# Fitting a helical minibinder to aspartyl-tRNA amidotransferase

This site on aspartyl-tRNA amidotransferase from Chloroflexota posed a problem of mixed chemistry. Its helices presented acids, bases and amides alongside methionines and tyrosines, so a binder had to cover greasy surface while compensating polar groups for the water they lost.

Target sequence: MTMKTRLDDDLKQAMRDRDALKRSVIRYIKSEIHNKEIARQSELDEAGVLQVLTAQAQQRRDSIQAYSDAKREDLVEQERAELAIIMEYLPQQLTTGEIADLVNQVVQEVGAEGPNDMKKVMPKLMPHVRGKADGQEVSAMVMEVLKGLVG

Starting minibinder, 93 residues: SPERQAVYDARDALMARRVSDTSSEGLEAAATFLQFSGGVDDEEHAELINAIMSAPGGDVGPIVAVLRERMEEVRQRDRRRIERKLDELERAQ

A model of the two together, with the target as the first chain:
Amino acid sequence: MTMKTRLDDDLKQAMRDRDALKRSVIRYIKSEIHNKEIARQSELDEAGVLQVLTAQAQQRRDSIQAYSDAKREDLVEQERAELAIIMEYLPQQLTTGEIADLVNQVVQEVGAEGPNDMKKVMPKLMPHVRGKADGQEVSAMVMEVLKGLVG
Amino acid sequence: SPERQAVYDARDALMARRVSDTSSEGLEAAATFLQFSGGVDDEEHAELINAIMSAPGGDVGPIVAVLRERMEEVRQRDRRRIERKLDELERAQ
């Protein structure tokens, strides 16, 4: 079953269950997939759909941070609820330790010697972390490891 | 409304902070945020990282301009979502 088919089926089920939040989130995801397909002039494959879902999760994490900084915990709670729904469609999330292990493994594999080698690291790392981790945590870990190589 | 404007202001402030650090480290973090947020694809990200890391001490103005433009595109897409959400909450009151 493709992710697009799963989203279609889950939208129908959310309508039957009268789950207004899940219906709204799924409709928004489908609209963003459609917008990306128009921009590319082609249908997204499973990897492209995962990229849209990853972006939707990251935007909710970003909104949570912004609303927390503004002390709007009512909005934080709403964004957390949306994030939880999106997370149902993402693979199991990596722990901080698992991210560090992957980063160190990739750094070793590409022979990275410092921050100038970031361009070698990120393309090799991304297939392992996309959809599985917070982008800011990944970026911080990669930079920390690479800086550690030069001292 | 003031409540609605406060939400927009918090989002704008966070986006501004993401491009405020113009060191190589700060610009890399902004580019990677855009990659994970759908603001740049993997090829664009690699090009940005190469530009940021290959010329330390160079003029970063063009890189900052690209990052701000892509941040604005992401912000505008998400602002439409937030506006719809706030409209729905206000109707439910």

Every structure and binding outcome here was computed, and none was measured. Each design was compared with its parent, the best design up to that point. Binder residues are spelled out in full, and three-letter names belong to the target.

## Threonine 32 to phenylalanine, phenylalanine 36 to glutamine, arginine 77 to glutamate

On the binder's second helix, threonine 32 lay against Ser139 and phenylalanine 36 against Gln58, Met126, Gly135 and Val138. Arginine 77, on the fourth, paired with Glu32. The mutations appeared highly detrimental to predicted binding. No reliable pose emerged, perhaps because aromatic packing was lost and an acid now faced Glu32.

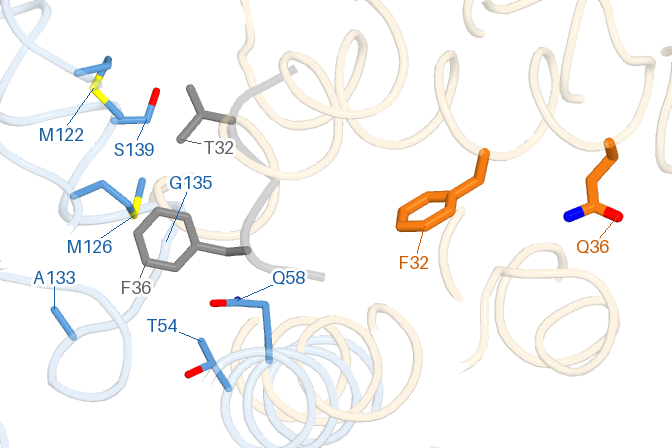
Phenylalanine 36 to glutamine and threonine 32 to phenylalanine on the parent's pose near Met126 and Ser139, with old side chains gray, new ones orange and target residues blue. Only one of the repeated predictions is pictured each time, with dashes for its possible hydrogen bonds; some don't hold up in repeat predictions, and the text doesn't count them.

## Aspartate 42 to tyrosine, arginine 77 to tyrosine, isoleucine 82 to phenylalanine

Aspartate 42, on the third helix, formed a salt bridge with Arg130, as arginine 77 did with Glu32. Isoleucine 82 grazed Tyr67 and Glu79. This set was expected to weaken the complex greatly. The binder could not be placed with confidence, possibly the cost of trading ion pairs for bulky rings.

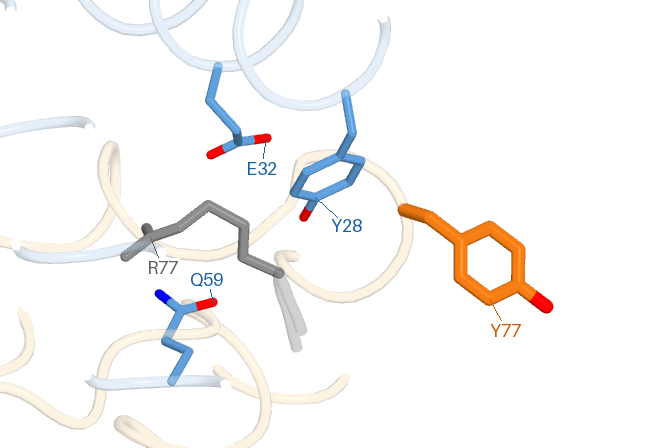
Arginine 77 to tyrosine on the parent's pose, near Tyr28, Glu32 and Gln59.

## Glycine 38 to aspartate, aspartate 42 to glutamine, asparagine 50 to glutamine

Glycine 38, in a loop, brushed Lys36 and Ala55, aspartate 42 held Arg130, and asparagine 50 touched Lys119. Predicted affinity worsened sharply. The pose was uncertain, though the loop may have needed glycine's flexibility.

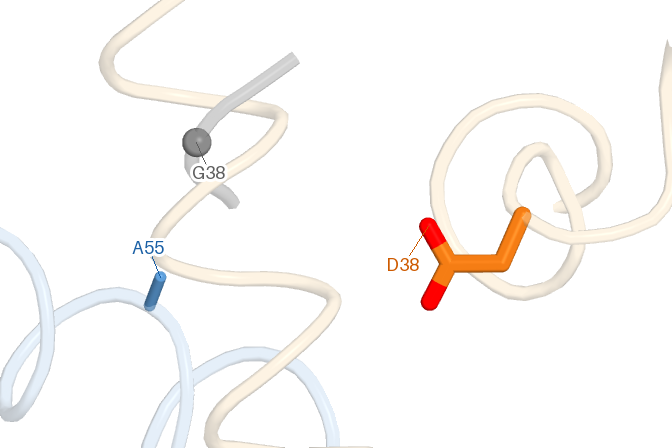
Glycine 38 to aspartate on the parent's pose, beside Ala55.

## Arginine 17 to threonine, glutamate 25 to lysine, aspartate 42 to glycine

The original residues, one on each of the first three helices, paired with Asp69, Lys147 and Arg130 respectively. The modelled binder badly underperformed the parent and found no convincing pose. Removing these salt bridges together, with a charge reversal opposite Lys147, was the likely cause.

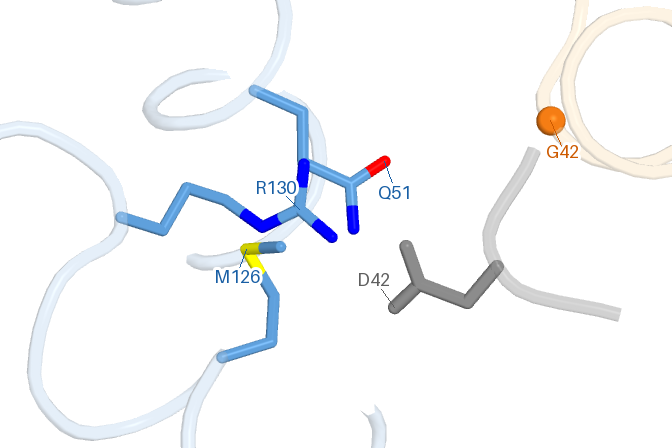
Aspartate 42 to glycine on the parent's pose, near Gln51 and Arg130.

## Arginine 18 to leucine, aspartate 78 to asparagine, arginine 81 to glutamine

Arginine 18 paired with Asp62, and aspartate 78 skimmed Gln59 and Ser63. Arginine 81 lay against Tyr28 and Arg60, hydrogen-bonded to Ser63 and bridged Glu79 and Glu82. The combination appeared very damaging to computed binding. No dependable pose remained, plausibly because the target's acids had lost positive partners.

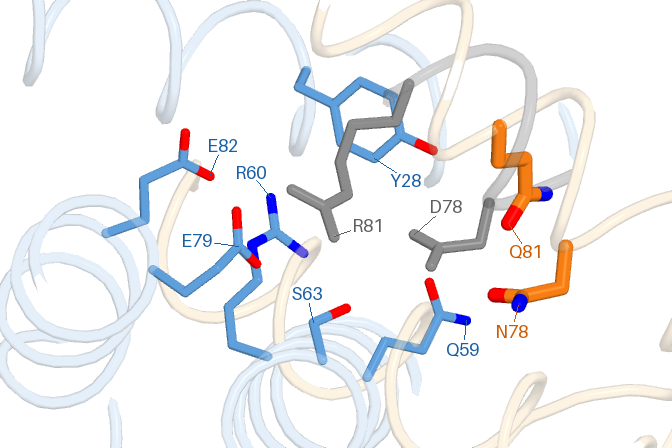
Arginine 81 to glutamine and aspartate 78 to asparagine on the parent's pose, near Gln59, Glu79 and Glu82.

## Leucine 14 to glutamate, arginine 18 to tyrosine, phenylalanine 33 to tyrosine

All three original residues met Asp62, the arginine through a salt bridge, and leucine 14 also covered Gln65 and Ala66. These mutations were expected to strengthen the complex and were carried forward.

Tyrosine 33 kept its packing and added a hydrogen bond to Asp62, while tyrosine 18 bonded to Gln136. Glutamate 14 touched Gln65, close to the like charge of Asp62, and arginine 81 lost its bond to Ser63. The new hydroxyls may have outweighed those costs, but this design could not apportion the credit.

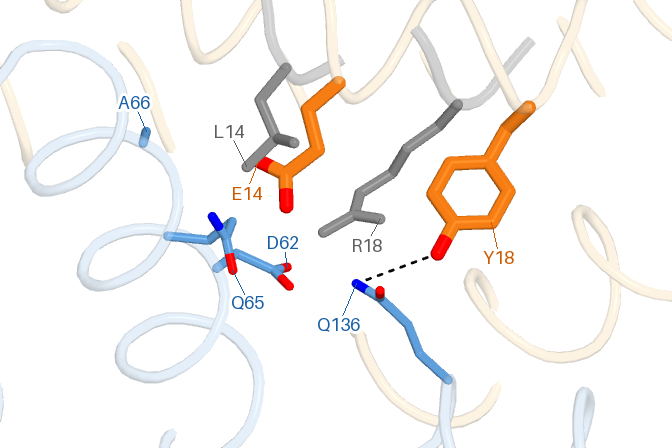
Leucine 14 to glutamate and arginine 18 to tyrosine, with Asp62, Gln65, Ala66 and Gln136.

## Aspartate 41 to alanine, aspartate 78 to glutamate, arginine 81 to methionine

Aspartate 41, in a loop, grazed Gln51, aspartate 78 now hydrogen-bonded to Gln59, and arginine 81 bridged Glu79 and Glu82. Predicted affinity fell steeply. Alanine 41 made no steady contact, and glutamate 78 merely touched Gln59. Methionine 81 kept the packing and gained a backbone hydrogen bond with Tyr28, which probably could not replace the salt bridges.

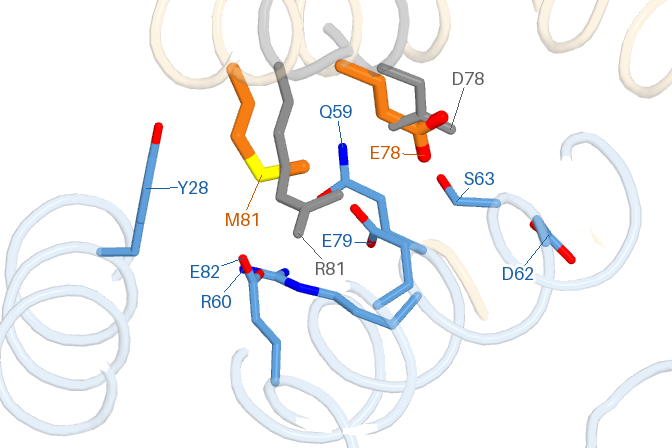
Arginine 81 to methionine and aspartate 78 to glutamate, with Tyr28, Gln59, Glu79 and Glu82.

## Methionine 53 to phenylalanine

Methionine 53, on the third helix, rested on Met118 and Lys119. The mutant was predicted to perform like the parent and was not kept. Its ring held both contacts and reached Pro115 and Asn116, suggesting room for bulk but little reward for it.

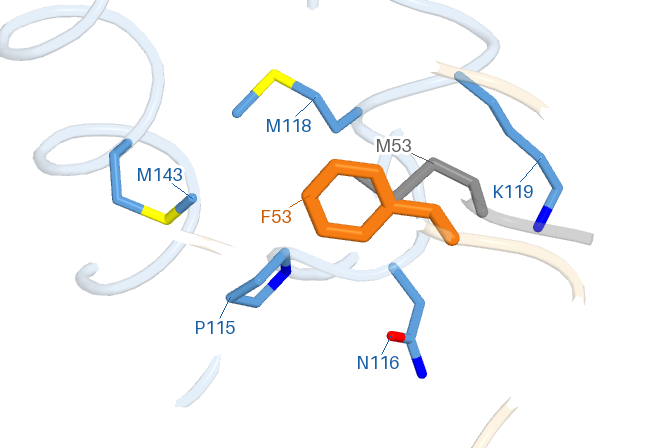
Methionine 53 to phenylalanine, with Pro115, Asn116, Met118 and Lys119.

## Aspartate 42 to histidine

Aspartate 42 bonded to Gln51 and paired with Arg130. The mutation appeared inconsequential for predicted binding, and the parent stayed. Histidine hydrogen-bonded to Arg130, so a polar partner seemed sufficient, and losing this salt bridge alone was unlikely to explain the earlier collapses.

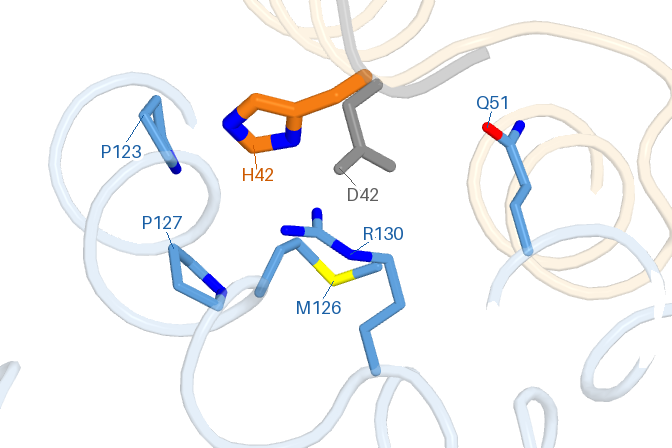
Aspartate 42 to histidine, with Gln51, Met126 and Arg130.

## Alanine 10 to glutamate, arginine 77 to glycine, leucine 89 to phenylalanine

Alanine 10 sat on Ala66 and leucine 89 on Leu75, while arginine 77 only skimmed Glu32 and Gln59. The set was expected to weaken the complex severely. Glutamate 10 approached Asp69, phenylalanine 89 shifted to Asp74 and Gln78, and hydrogen bonds to Ser139 and Gln59 disappeared elsewhere. Charge repulsion and a helix-loosening glycine could both have contributed.

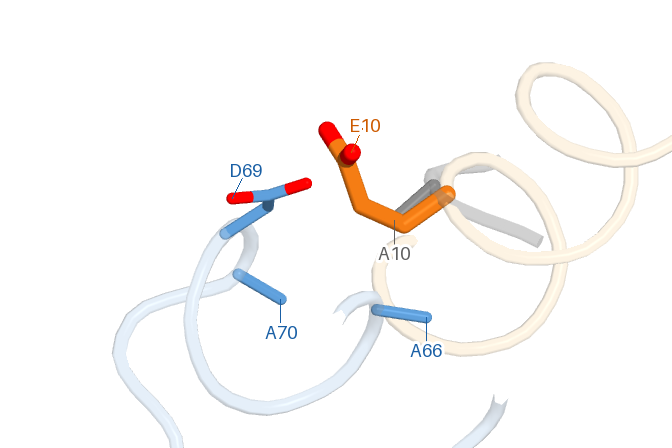
Alanine 10 to glutamate, with Ala66, Asp69 and Ala70.

## Phenylalanine 36 to glutamate

The ring lay among Gln58, Met126, Asp134, Gly135 and Val138. Predicted affinity improved, and this design became the parent.

Glutamate 36 hydrogen-bonded to the backbone of Gly135. That residue lay at the start of a target helix, where free amide groups typically welcome a carboxylate, which may explain the gain. Alanine 29 gained a backbone bond to Gln136 as tyrosine 18 lost its bond there, and serine 54 bonded to Lys119.

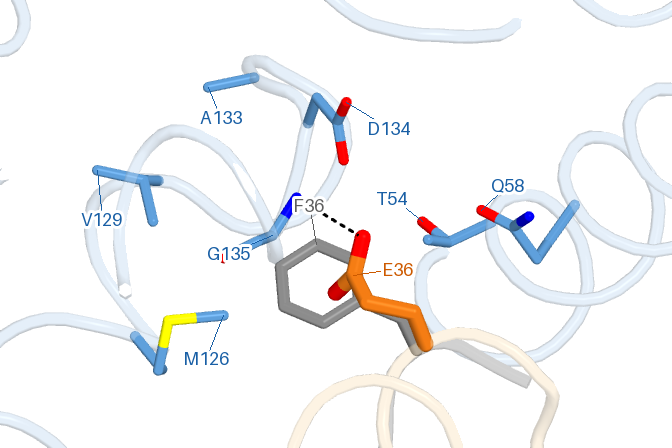
Phenylalanine 36 to glutamate, with Gln58, Met126, Asp134 and Gly135.

## Valine 7 to leucine, glutamine 35 to phenylalanine, arginine 77 to histidine

Valine 7 touched Tyr67, glutamine 35 brushed Met126 and Arg130, and arginine 77 grazed Gln59. The modelled binder underperformed the parent. Yet leucine 7 added Arg72 and Leu75, phenylalanine 35 settled against Met126 and Arg130, and histidine 77 bonded to Glu32. Apart from a loosened hold on Gln59, the contacts offered little explanation.

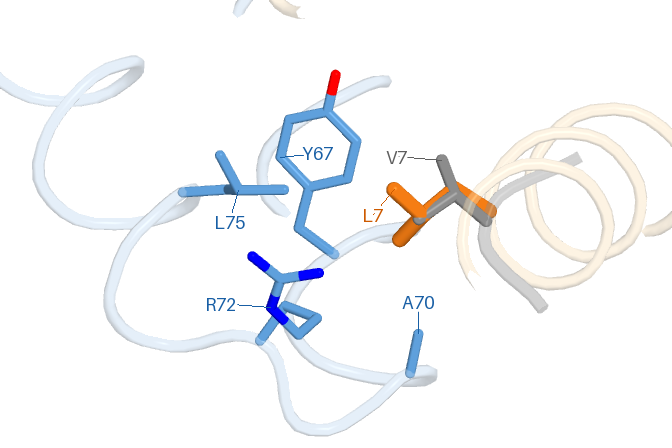
Valine 7 to leucine, with Tyr67, Arg72 and Leu75.

## Glutamate 14 to leucine

Glutamate 14, on the first helix, lay against Gln65 and Ala66 and bonded to the latter's backbone, despite nearby Asp62 and Asp69. The reversion appeared detrimental to predicted binding. Leucine touched Asp62 and Gln65 but made no hydrogen bond, suggesting that the polar contact had been worth the repulsion.

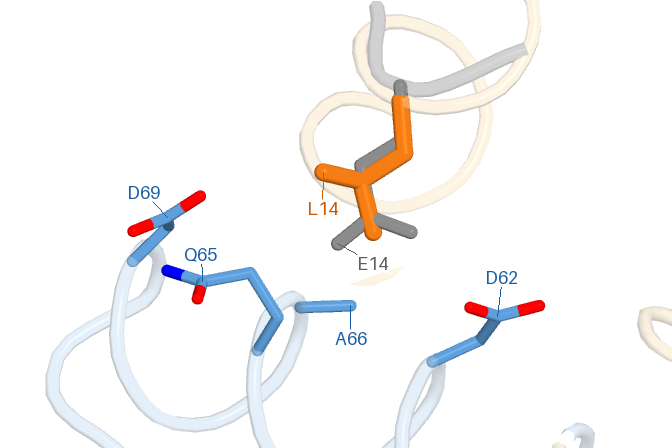
Glutamate 14 to leucine, with Asp62, Gln65, Ala66 and Asp69.

## Glutamate 28 to isoleucine, serine 37 to asparagine, methionine 53 to leucine

Glutamate 28 touched Met118 and bonded to Ser139, serine 37 skimmed Ala55, Gln58 and Asp62, and methionine 53 covered Met118 and Lys119. A much weaker complex was predicted. Isoleucine 28 kept only Met118, asparagine 37 stayed peripheral, and leucine 53 moved to Asn116. Glutamate 14 also released Gln65 and Ala66, so several losses probably added up.

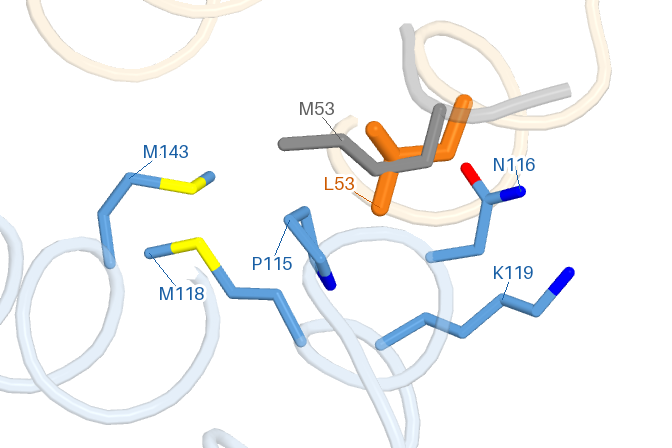
Methionine 53 to leucine, with Asn116, Met118 and Lys119.

## Glutamate 14 to serine, alanine 29 to lysine, glutamate 36 to alanine

The original residues made backbone-mediated hydrogen bonds with Ala66, Gln136 and Gly135 respectively. Computed affinity dropped heavily. Serine 14 had no lasting contact, lysine 29 hardly reached Gln136, and alanine 36 touched Gln58. The loss of those bonds was the likely reason.

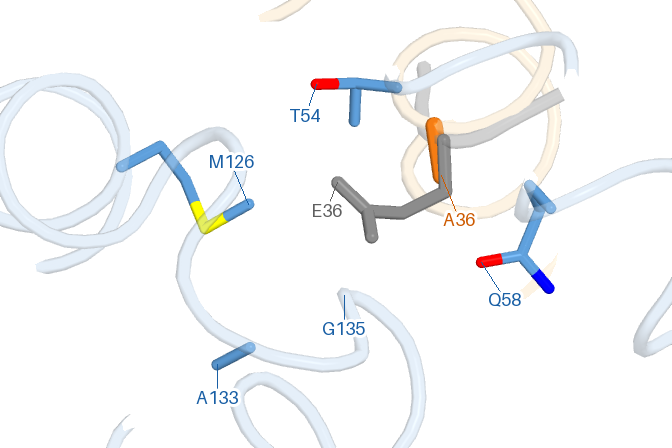
Glutamate 36 to alanine, with Gln58, Met126 and Gly135.

## Methionine 53 to leucine

Here the methionine lying across Met118 and Lys119 was changed alone. The binder was predicted to underperform the parent. Leucine only grazed Asn116 and Lys119, and isoleucine 49 and serine 54 both let go of Lys119. It apparently lacked the reach shared by methionine and phenylalanine.

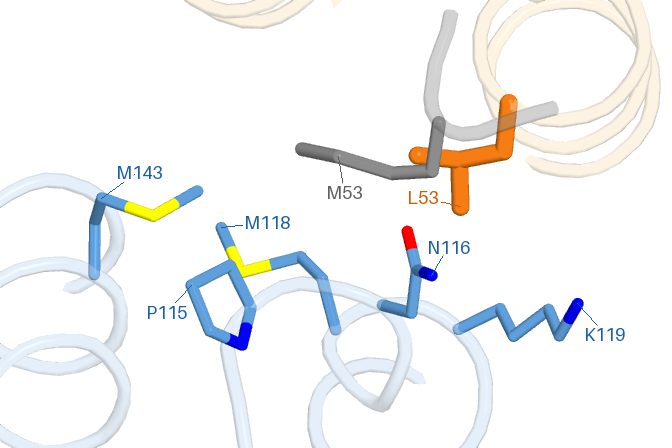
Methionine 53 to leucine, with Asn116, Met118, Lys119 and Met143.

## Glutamate 28 to proline, glutamate 36 to arginine, lysine 85 to glycine

The two glutamates bonded to Ser139 and Gly135 respectively, and lysine 85 paired with Glu82. The mutations appeared severely detrimental to predicted binding, leaving no trustworthy pose. Proline and glycine may have destabilized their helices, and an arginine side chain could not accept the hydrogen bond from Gly135.

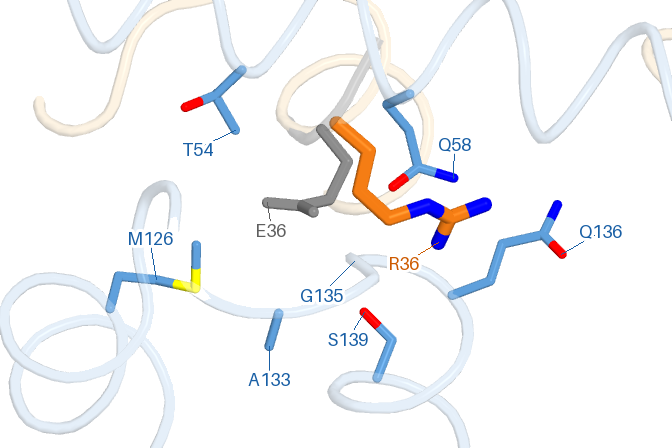
Glutamate 36 to arginine on the parent's pose, near Met126, Gly135 and Gln136.

## The final design and what the target wanted

The best design combined leucine 14 to glutamate, arginine 18 to tyrosine, phenylalanine 33 to tyrosine and phenylalanine 36 to glutamate. Its interface was confidently modelled, and its predicted binding was far better than the starting design's.

Final sequence: SPERQAVYDARDAEMARYVSDTSSEGLEAAATYLQESGGVDDEEHAELINAIMSAPGGDVGPIVAVLRERMEEVRQRDRRRIERKLDELERAQ

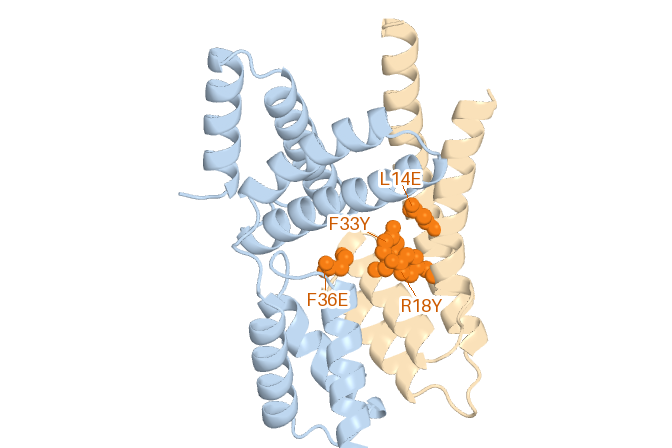
The final complex, with the target pale blue, the binder pale orange and side chains differing from the start as orange spheres.

The predictions favored glutamates at binder positions 14 and 36, bonding to the target's backbone, and a long or aromatic hydrophobic side chain at 53, reaching Met118 and Lys119. Position 42 accepted aspartate or histidine opposite Arg130. Single mutations supported each of these preferences.

Less directly, combined mutations favored tyrosine 33 against Asp62, glutamate 28 against Ser139, glutamate 25 against Lys147, aspartate 78 against Gln59 and arginine 81 between Glu79 and Glu82. The predictions argued against leucine at 14 or 53, removing several salt bridges at once, and introducing glycine or proline into the helices. Extra packing alone brought no predicted gain.